The target is a PAS domain S-box-containing protein from Catenuloplanes indicus.

Target sequence: MAAAVMLPAGLSGADAETWLHEAPFGLLAQDDAADPRFVYANRTAQWLFGYDREEFTGLPSRLSAAAADRTARAEFLESVRRNGFVRGYRGLRVTREGRPFWTEDVTVWNLEAGQAALIPRWTDA

Starting antibody Fv, numbered sequentially along each chain: VH: QVQLQQPGAELVKPGASVKLSCKASGYTFETNYMNWVKQRPGQGLEWIGNIFAFKGRTHYNEKFKNKATLTVDTSSSTAYMQLSSLTSDDSAVYYCANLGRLFAYWGQGTLVTVSA VL: DIVMTQAAPSVPVTPGESVSISCRSSKSVDLSDPFSFLYWFLQRPGQSPQLLIYRVSNRASGVPDRFSGSGSGTAFTLRISRVEAEDVGVYYCLQGSPKSATFGAGTKLELK

The predicted pose of the binder on its target:
Amino acid sequence: MAAAVMLPAGLSGADAETWLHEAPFGLLAQDDAADPRFVYANRTAQWLFGYDREEFTGLPSRLSAAAADRTARAEFLESVRRNGFVRGYRGLRVTREGRPFWTEDVTVWNLEAGQAALIPRWTDA
Amino acid sequence: QVQLQQPGAELVKPGASVKLSCKASGYTFETNYMNWVKQRPGQGLEWIGNIFAFKGRTHYNEKFKNKATLTVDTSSSTAYMQLSSLTSDDSAVYYCANLGRLFAYWGQGTLVTVSA
Amino acid sequence: DIVMTQAAPSVPVTPGESVSISCRSSKSVDLSDPFSFLYWFLQRPGQSPQLLIYRVSNRASGVPDRFSGSGSGTAFTLRISRVEAEDVGVYYCLQGSPKSATFGAGTKLELK
Repeated sequence: MAAAVMLPAGLSGADAETWLHEAPFGLLAQDDAADPRFVYANRTAQWLFGYDREEFTGLPSRLSAAAADRTARAEFLESVRRNGFVRGYRGLRVTREGRPFWTEDVTVWNLEAGQAALIPRWTDA
Repeated sequence: QVQLQQPGAELVKPGASVKLSCKASGYTFETNYMNWVKQRPGQGLEWIGNIFAFKGRTHYNEKFKNKATLTVDTSSSTAYMQLSSLTSDDSAVYYCANLGRLFAYWGQGTLVTVSA
Repeated sequence: DIVMTQAAPSVPVTPGESVSISCRSSKSVDLSDPFSFLYWFLQRPGQSPQLLIYRVSNRASGVPDRFSGSGSGTAFTLRISRVEAEDVGVYYCLQGSPKSATFGAGTKLELK
């Protein structure tokens, strides 16, 4: 599974969770509801998007994408649901305050009940 | 252009309540906080509290939690602050402000005068 | 709660001089917390506050480069080089997070 390649050798359980939470890349997860909502964001994703944990939890994930990009993003996520994962995705996102930015080289993959995204890089829009 | 529109003044009697409005435009209201700030004549600024519009979640300065009630109407992009049990100590200018990590936008303030 | 102290209630200055305005917090400000903020505002007479500095040291859009911010821990400074007449007013620091915020009492900049 793509996510298993991220961990340093020898990490397990609570140590792996801490490493991912503090990692220099953004890590997000959403549920599989009709209007998917965030269920996890690591510290880097929280800073990048400008939502703290309480604000991120339950937020419709479409609100973190630029309005003009939301339809294309929804179609992309549907294709990930069918195909398992995609790498190299570039999306136009917005912070809580409304500032646009690009997420670059994003990997998106299916979870048992939802999807996860790894954001290794971002640039100003 | 971001704008926060507030009425200029309110004249109210002691013991009454007043509901102050702040109409926002030029940004996504739903995912932003609205902050409220008090300034008595000749005095400094005091943070009253804020509200996250999407969930209506509020945070209050302890000093004001029994004085002020913050609400929003997302359909009209309007934030409200109700001040209760007014006394002369409540006479002040009240600002609404959007205090983001990279910016700050202020309304022009509403002068509340509590007079018998 | 955190107390923000601006020890000087006023600072007299001659145009063209440089001046520093201090702000001290009662608890260390954790700048590794991405939601912690430290602002500087200027309030000119009869006006709403105006943002000068955000996140300790970043100038807001349209603010002249003679304004700069610095600091860490409990001590923060706004520096104004080559003070101009339009810089007269009250300077406030604001520290907080989305959950709570506290202003300093203000420092009035006055021309001699």

Every structure and binding change here is a computer prediction, not a laboratory measurement.

## Mutant 1: heavy 54, light 32

This mutant has serine in place of heavy Phe54, which rests on the target's Leu59 and Pro60, and threonine in place of light Ser32, which grazes target Arg43. Predicted binding falls sharply, and no reliable complex emerges. Losing the ring's nonpolar contact is a plausible cause, though the two replacements cannot be separated. The starting antibody remains the working design.

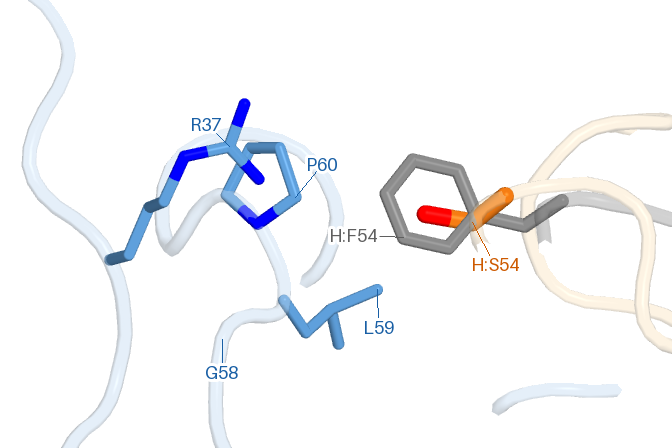
Serine in place of heavy Phe54 near target Leu59 and Pro60, with the old side chain gray, the new one orange and target residues blue. Throughout, dashed lines are the polar contacts of just the one model drawn; a bond that most other predictions lack is treated as absent in the text.

## Mutant 2: heavy 54

Here tryptophan in place of heavy Phe54 is the only change, again at the contact with target Leu59 and Pro60. Against the working design, it is predicted to be far weaker. Its placement is too uncertain for contacts to explain why, but keeping an aromatic ring is evidently not enough in this setting.

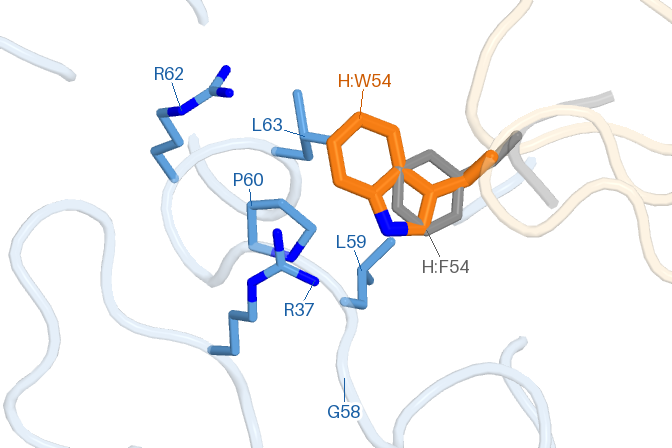
Tryptophan in place of heavy Phe54, with target Gly58, Leu59 and Pro60.

## Mutant 3: heavy 33, 55 and 101, light 35

Threonine replaces heavy Tyr33, which hydrogen-bonds to target Glu55, and histidine replaces heavy Lys55, which bonds to the backbone of target Glu54 and Thr57. Glycine replaces heavy Arg101, salt-bridged to target Glu97, and histidine replaces light Phe35, which lies against target Gln46 and Gly50 through Asp52.

Modeling suggests a large loss of affinity, with no settled binding position. So many contacts are disturbed together that no single replacement can be blamed.

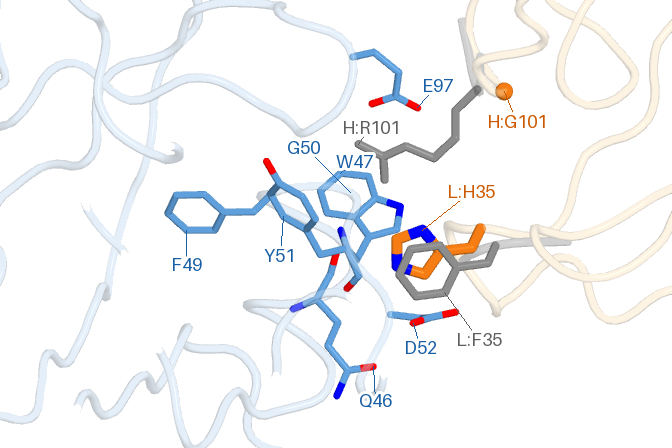
Histidine in place of light Phe35 and glycine in place of heavy Arg101, laid onto the earlier design's pose near target Gly50, Tyr51 and Glu97.

## Mutant 4: heavy 32 and 57

Leucine takes the place of heavy Asn32, which hydrogen-bonds to the backbone of target Arg96. Lysine takes the place of heavy Arg57, which forms salt bridges with target Glu54 and Glu55. Predicted binding drops steeply, leaving no trustworthy complex. Leucine's side chain cannot hydrogen-bond, and lysine keeps the charge without arginine's broad bonding group, so either could contribute.

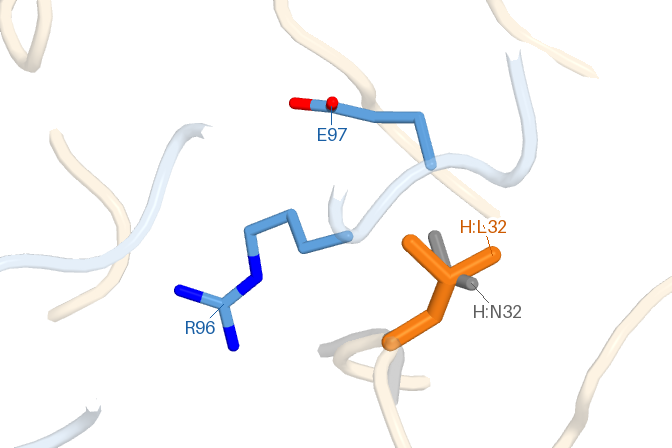
Leucine in place of heavy Asn32, beside target Arg96 and Glu97.

## Mutant 5: heavy 101

This mutant has threonine in place of heavy Arg101. The arginine bonds to target Glu97 and the backbone of target Trp47, but also sits near the positive target Arg99. Compared with the working design, predicted binding is stronger.

Threonine keeps the backbone hydrogen bond to Glu97, and trades the salt bridge for a side-chain hydrogen bond and close packing. The Trp47 bond goes, as does light Phe35's contact with target Tyr51. A small neutral side chain probably helps by engaging Glu97 without repelling Arg99. This becomes the working design.

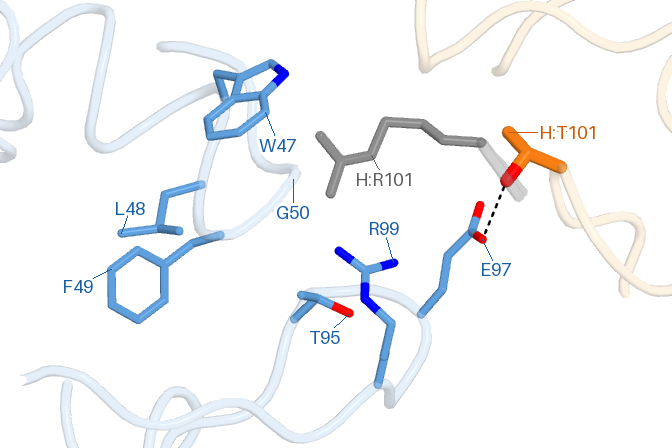
Threonine in place of heavy Arg101, with target Trp47, Glu97 and Arg99.

## Mutant 6: heavy 33

Phenylalanine stands in place of heavy Tyr33, which lies against target Glu55 and Arg96 and hydrogen-bonds to Glu55. The model suggests that affinity declines. The ring still packs, but the hydrogen bond disappears. Heavy Thr31 also loses its backbone bond to Arg96, while light Phe35 regains target Tyr51. Since only a hydroxyl has been removed, its bond to Glu55 likely helps seat this loop.

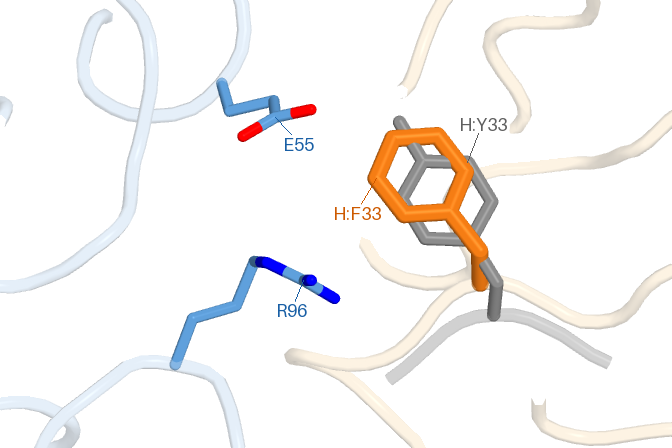
Phenylalanine in place of heavy Tyr33, with target Glu55 and Arg96.

## Mutant 7: heavy 31 and 100

Serine replaces heavy Thr31, which touches target Tyr51 and Leu63 and hydrogen-bonds with target Arg96. Arginine replaces heavy Gly100, which only brushes target Glu97. Predicted binding goes down heavily, and the model cannot place the antibody reliably. Serine lacks threonine's methyl for packing, and arginine may crowd a spot suited to glycine, but neither is tested alone.

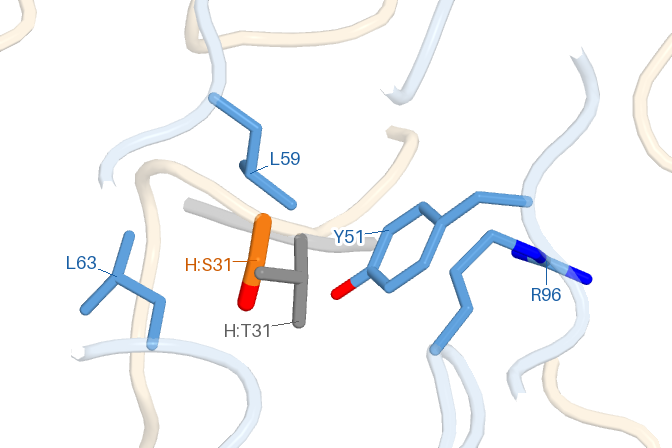
Serine in place of heavy Thr31, among target Tyr51, Leu63 and Arg96.

## Mutant 8: heavy 54, 55 and 102, light 98

Tryptophan replaces heavy Phe54, which covers target Gly58 through Pro60, and glycine replaces heavy Lys55, bonded to the backbone of target Glu54 and Thr57. Aspartate replaces heavy Leu102, now scarcely touching target Glu97, and arginine replaces light Pro98, which has no lasting contact. Against the working design, this mutant is predicted to be stronger.

Heavy Trp54 keeps the packing on Leu59 and Pro60 and adds a hydrogen bond to the Gly58 backbone. Light Arg98 forms a salt bridge with target Glu55 and bonds to the target's Gly50 backbone, despite lying near the like-charged target Arg96. Heavy Gly55 and Asp102 make no steady contact.

Tryptophan fared badly in mutant 2, so its effect seems to depend on its surroundings. Perhaps the neighboring glycine lets the loop adjust, though no replacement can take the credit alone. All four enter the working design.

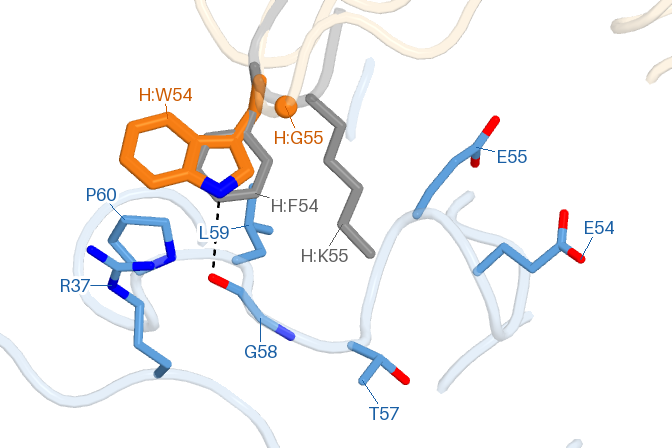
Tryptophan in place of heavy Phe54 and glycine in place of heavy Lys55, near target Glu54, Gly58, Leu59 and Pro60.

## Mutant 9: heavy 103

This mutant has leucine in place of heavy Phe103, whose ring lies against target Glu97. Modeling suggests a loss of affinity. Leucine makes no lasting target contact, although light Phe35 picks up target Asp52. A flat ring probably covers the glutamate in a way that a shorter, branched chain cannot.

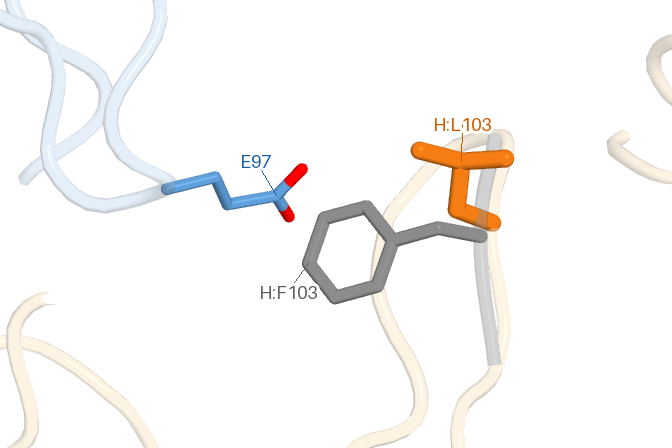
Leucine in place of heavy Phe103, beside target Glu97.

## Mutant 10: heavy 31 and 52, light 35 and 98

Isoleucine replaces heavy Thr31, a hydrogen-bond partner of target Arg96, and leucine replaces heavy Phe52, which packs against target Tyr51, Glu55 and Arg96. Tyrosine replaces light Phe35, resting on target Gly50, and lysine replaces light Arg98, salt-bridged to Glu55.

Predicted binding goes far down, without a dependable complex. Several replacements converge on Glu55 and Arg96, so disturbing that patch is a reasonable guess at the cause.

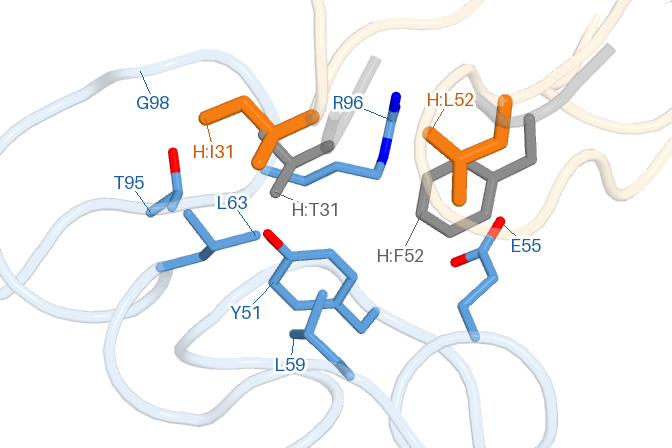
Isoleucine in place of heavy Thr31 and leucine in place of heavy Phe52, near target Tyr51, Glu55 and Arg96.

## Mutant 11: heavy 54, 101 and 103, light 98

Phenylalanine returns in place of heavy Trp54, which bonds to target Gly58, and arginine in place of heavy Thr101, which bonds to target Glu97. Proline replaces heavy Phe103, also on Glu97, and histidine replaces light Arg98, paired with target Glu55.

Relative to the working design, predicted binding is much weaker, and the antibody's position is uncertain. The earlier results at heavy 101 and 103 make both suspects, and the shorter, mostly neutral histidine is unlikely to keep the salt bridge.

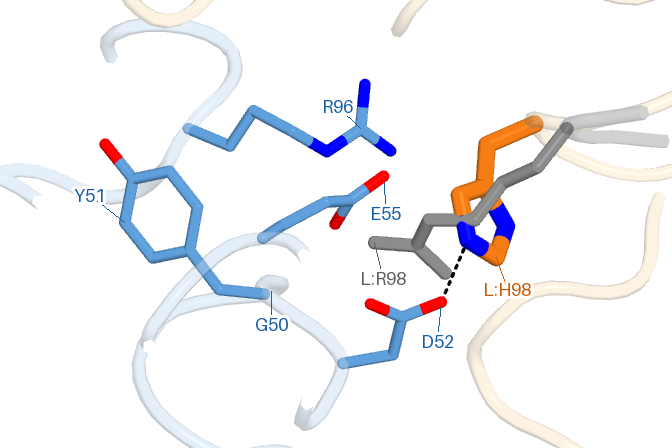
Histidine in place of light Arg98, with target Gly50, Glu55 and Arg96.

## Mutant 12: heavy 103

Here methionine stands in place of heavy Phe103, the ring against target Glu97. Affinity is expected to decrease. Like leucine, methionine fails to hold the contact. Light Phe35 gains target Tyr51 and Asp52, while light Arg98 loses its packing on target Glu55. Both substitutes are hydrophobic, which suggests that the ring's shape matters.

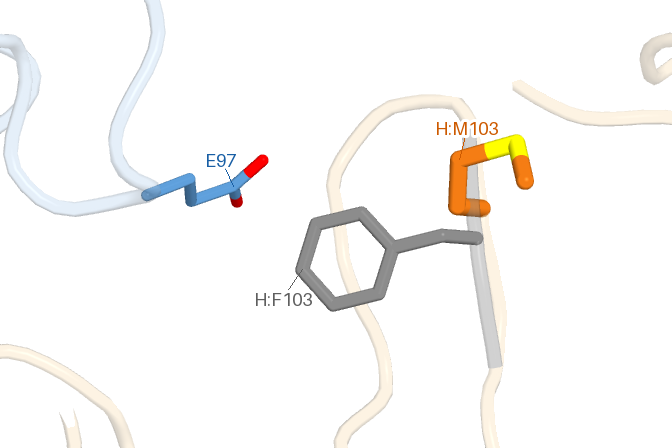
Methionine in place of heavy Phe103, beside target Glu97.

## Mutant 13: heavy 32

Arginine takes the place of heavy Asn32, which hydrogen-bonds to the target's Arg96 backbone. Predicted binding stays about level. Arginine keeps that bond, adds one to the backbone of target Glu97 and packs against it. Preserving the original bond may be what counts, since the extra contacts bring no clear benefit. The working design keeps asparagine.

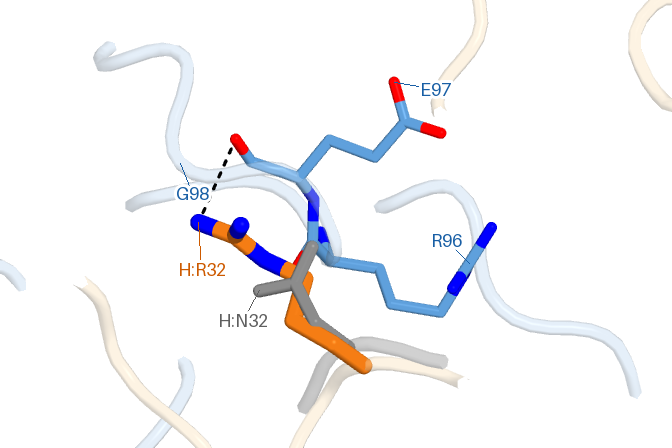
Arginine in place of heavy Asn32, with target Arg96, Glu97 and Gly98.

## Mutant 14: heavy 57, 100 and 103, light 34

Asparagine replaces heavy Arg57, which lies on target Glu54. Alanine replaces heavy Gly100 and leucine replaces heavy Phe103, which respectively graze and pack against target Glu97. Isoleucine replaces light Pro34, which rests on target Trp47.

Against the working design, this is predicted to be far weaker, with no credible binding position. Leucine alone cost less in mutant 9, so the other replacements probably add to the damage.

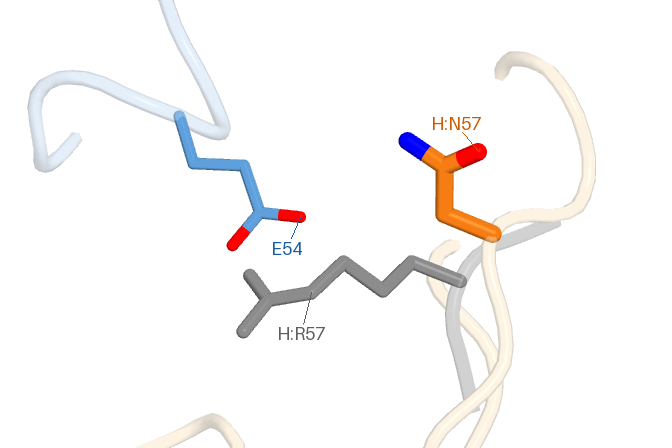
Asparagine in place of heavy Arg57, beside target Glu54.

## Mutant 15: heavy 52 and 57

Tyrosine replaces both heavy Phe52, which packs against target Tyr51, Glu55 and Arg96, and heavy Arg57, which lies on target Glu54. Modeling suggests that the antibody loses affinity.

Heavy Tyr52 bonds to the Glu55 backbone but loses Tyr51 and Arg96, while heavy Tyr57 still touches Glu54. Light Lys99 gains a salt bridge to target Asp52, and light Arg98 stops packing on Glu55. The new bonds may not repay the lost packing, or the lost positive charge beside Glu54.

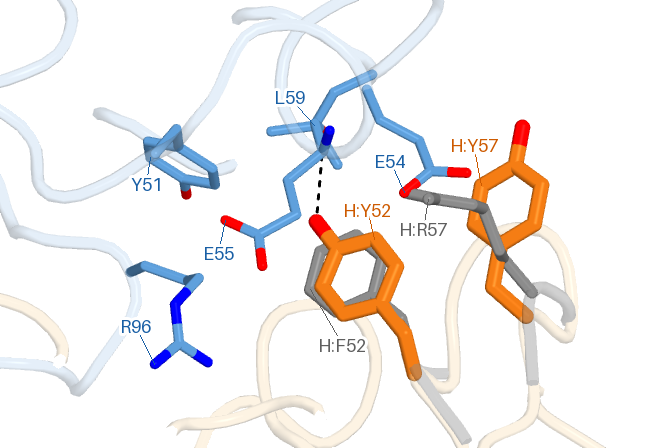
Tyrosine in place of heavy Phe52 and heavy Arg57, near target Tyr51, Glu54, Glu55 and Arg96.

## Mutant 16: light 29 and 35

This mutant has isoleucine in place of light Val29, which has no regular target contact, and valine in place of light Phe35, which rests on target Gly50. Predicted binding goes up. Neither new residue touches the target steadily, so contacts do not explain the gain. The pair may alter how this light-chain loop sits, and both join the working design.

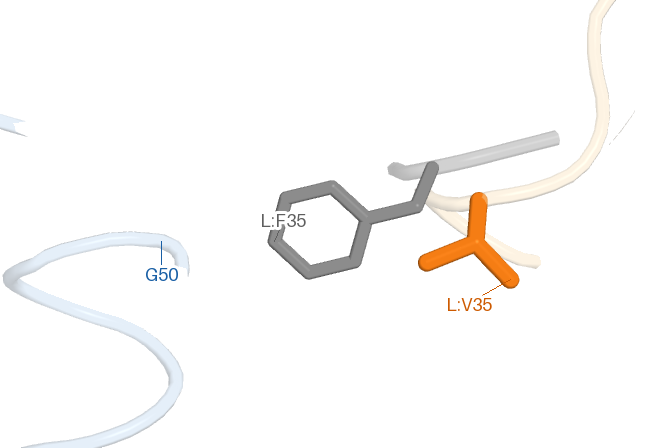
Valine in place of light Phe35, near target Gly50.

## Mutant 17: heavy 32

Isoleucine stands in place of heavy Asn32, the hydrogen-bond partner of the target's Arg96 backbone. Compared with the working design, predicted binding is weaker. Isoleucine only skims Arg96, and heavy Thr31 stops packing against it. Together with the arginine result, this suggests that the position needs a hydrogen-bond donor.

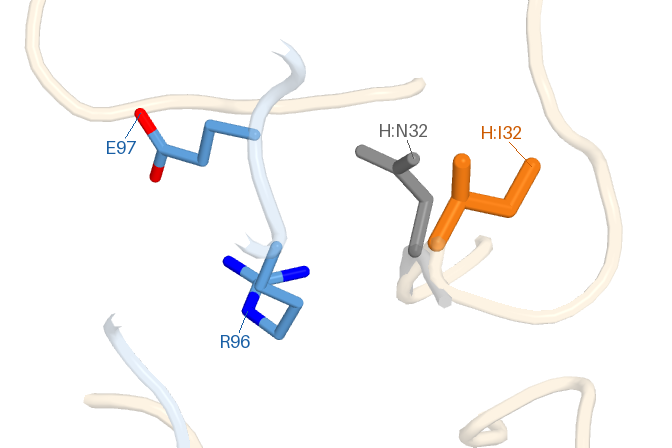
Isoleucine in place of heavy Asn32, beside target Arg96 and Glu97.

## What the predictions favor

The best design is mutant 16, with a confidently modeled interface and far better predicted binding than the start. It carries heavy Trp54, Gly55, Thr101 and Asp102, and light Ile29, Val35 and Arg98.

Final sequence: VH: QVQLQQPGAELVKPGASVKLSCKASGYTFETNYMNWVKQRPGQGLEWIGNIFAWGGRTHYNEKFKNKATLTVDTSSSTAYMQLSSLTSDDSAVYYCANLGTDFAYWGQGTLVTVSA VL: DIVMTQAAPSVPVTPGESVSISCRSSKSIDLSDPVSFLYWFLQRPGQSPQLLIYRVSNRASGVPDRFSGSGSGTAFTLRISRVEAEDVGVYYCLQGSRKSATFGAGTKLELK

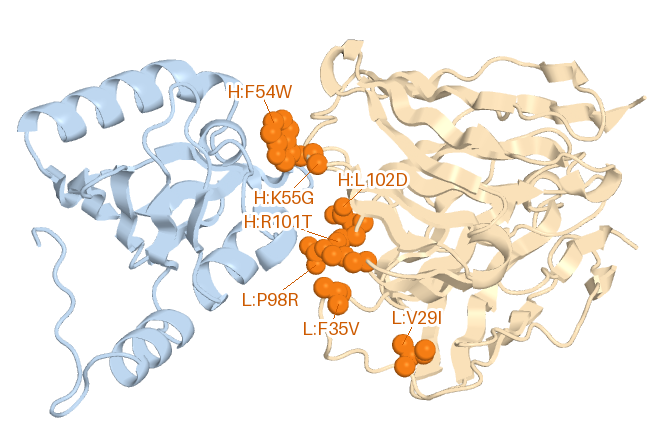
The whole final complex, with the target pale blue, the binder pale orange and side chains that differ from the start as orange spheres.

The predictions favor an interface centered on the target's Glu55, Arg96 and Glu97. Around Glu55 and Arg96, they favor threonine at heavy 31, a hydrogen-bond donor at heavy 32, tyrosine with its hydroxyl at heavy 33 and phenylalanine at heavy 52. Glu97 is best met by a small polar residue at heavy 101 and an aromatic ring at heavy 103.

Arginines at heavy 57 and light 98 complement target Glu54 and Glu55, and a ring at heavy 54 covers target Leu59 and Pro60. The support for these arginines, and for heavy 31 and 52, comes from combined replacements and is less certain. Tryptophan at heavy 54 is favored only alongside other changes, and light 35 needs no ring.

The things to avoid are a positive charge at heavy 101 near target Arg99, nonpolar side chains at heavy 32, aliphatic substitutes at heavy 103, and disturbing several of the central contacts at once.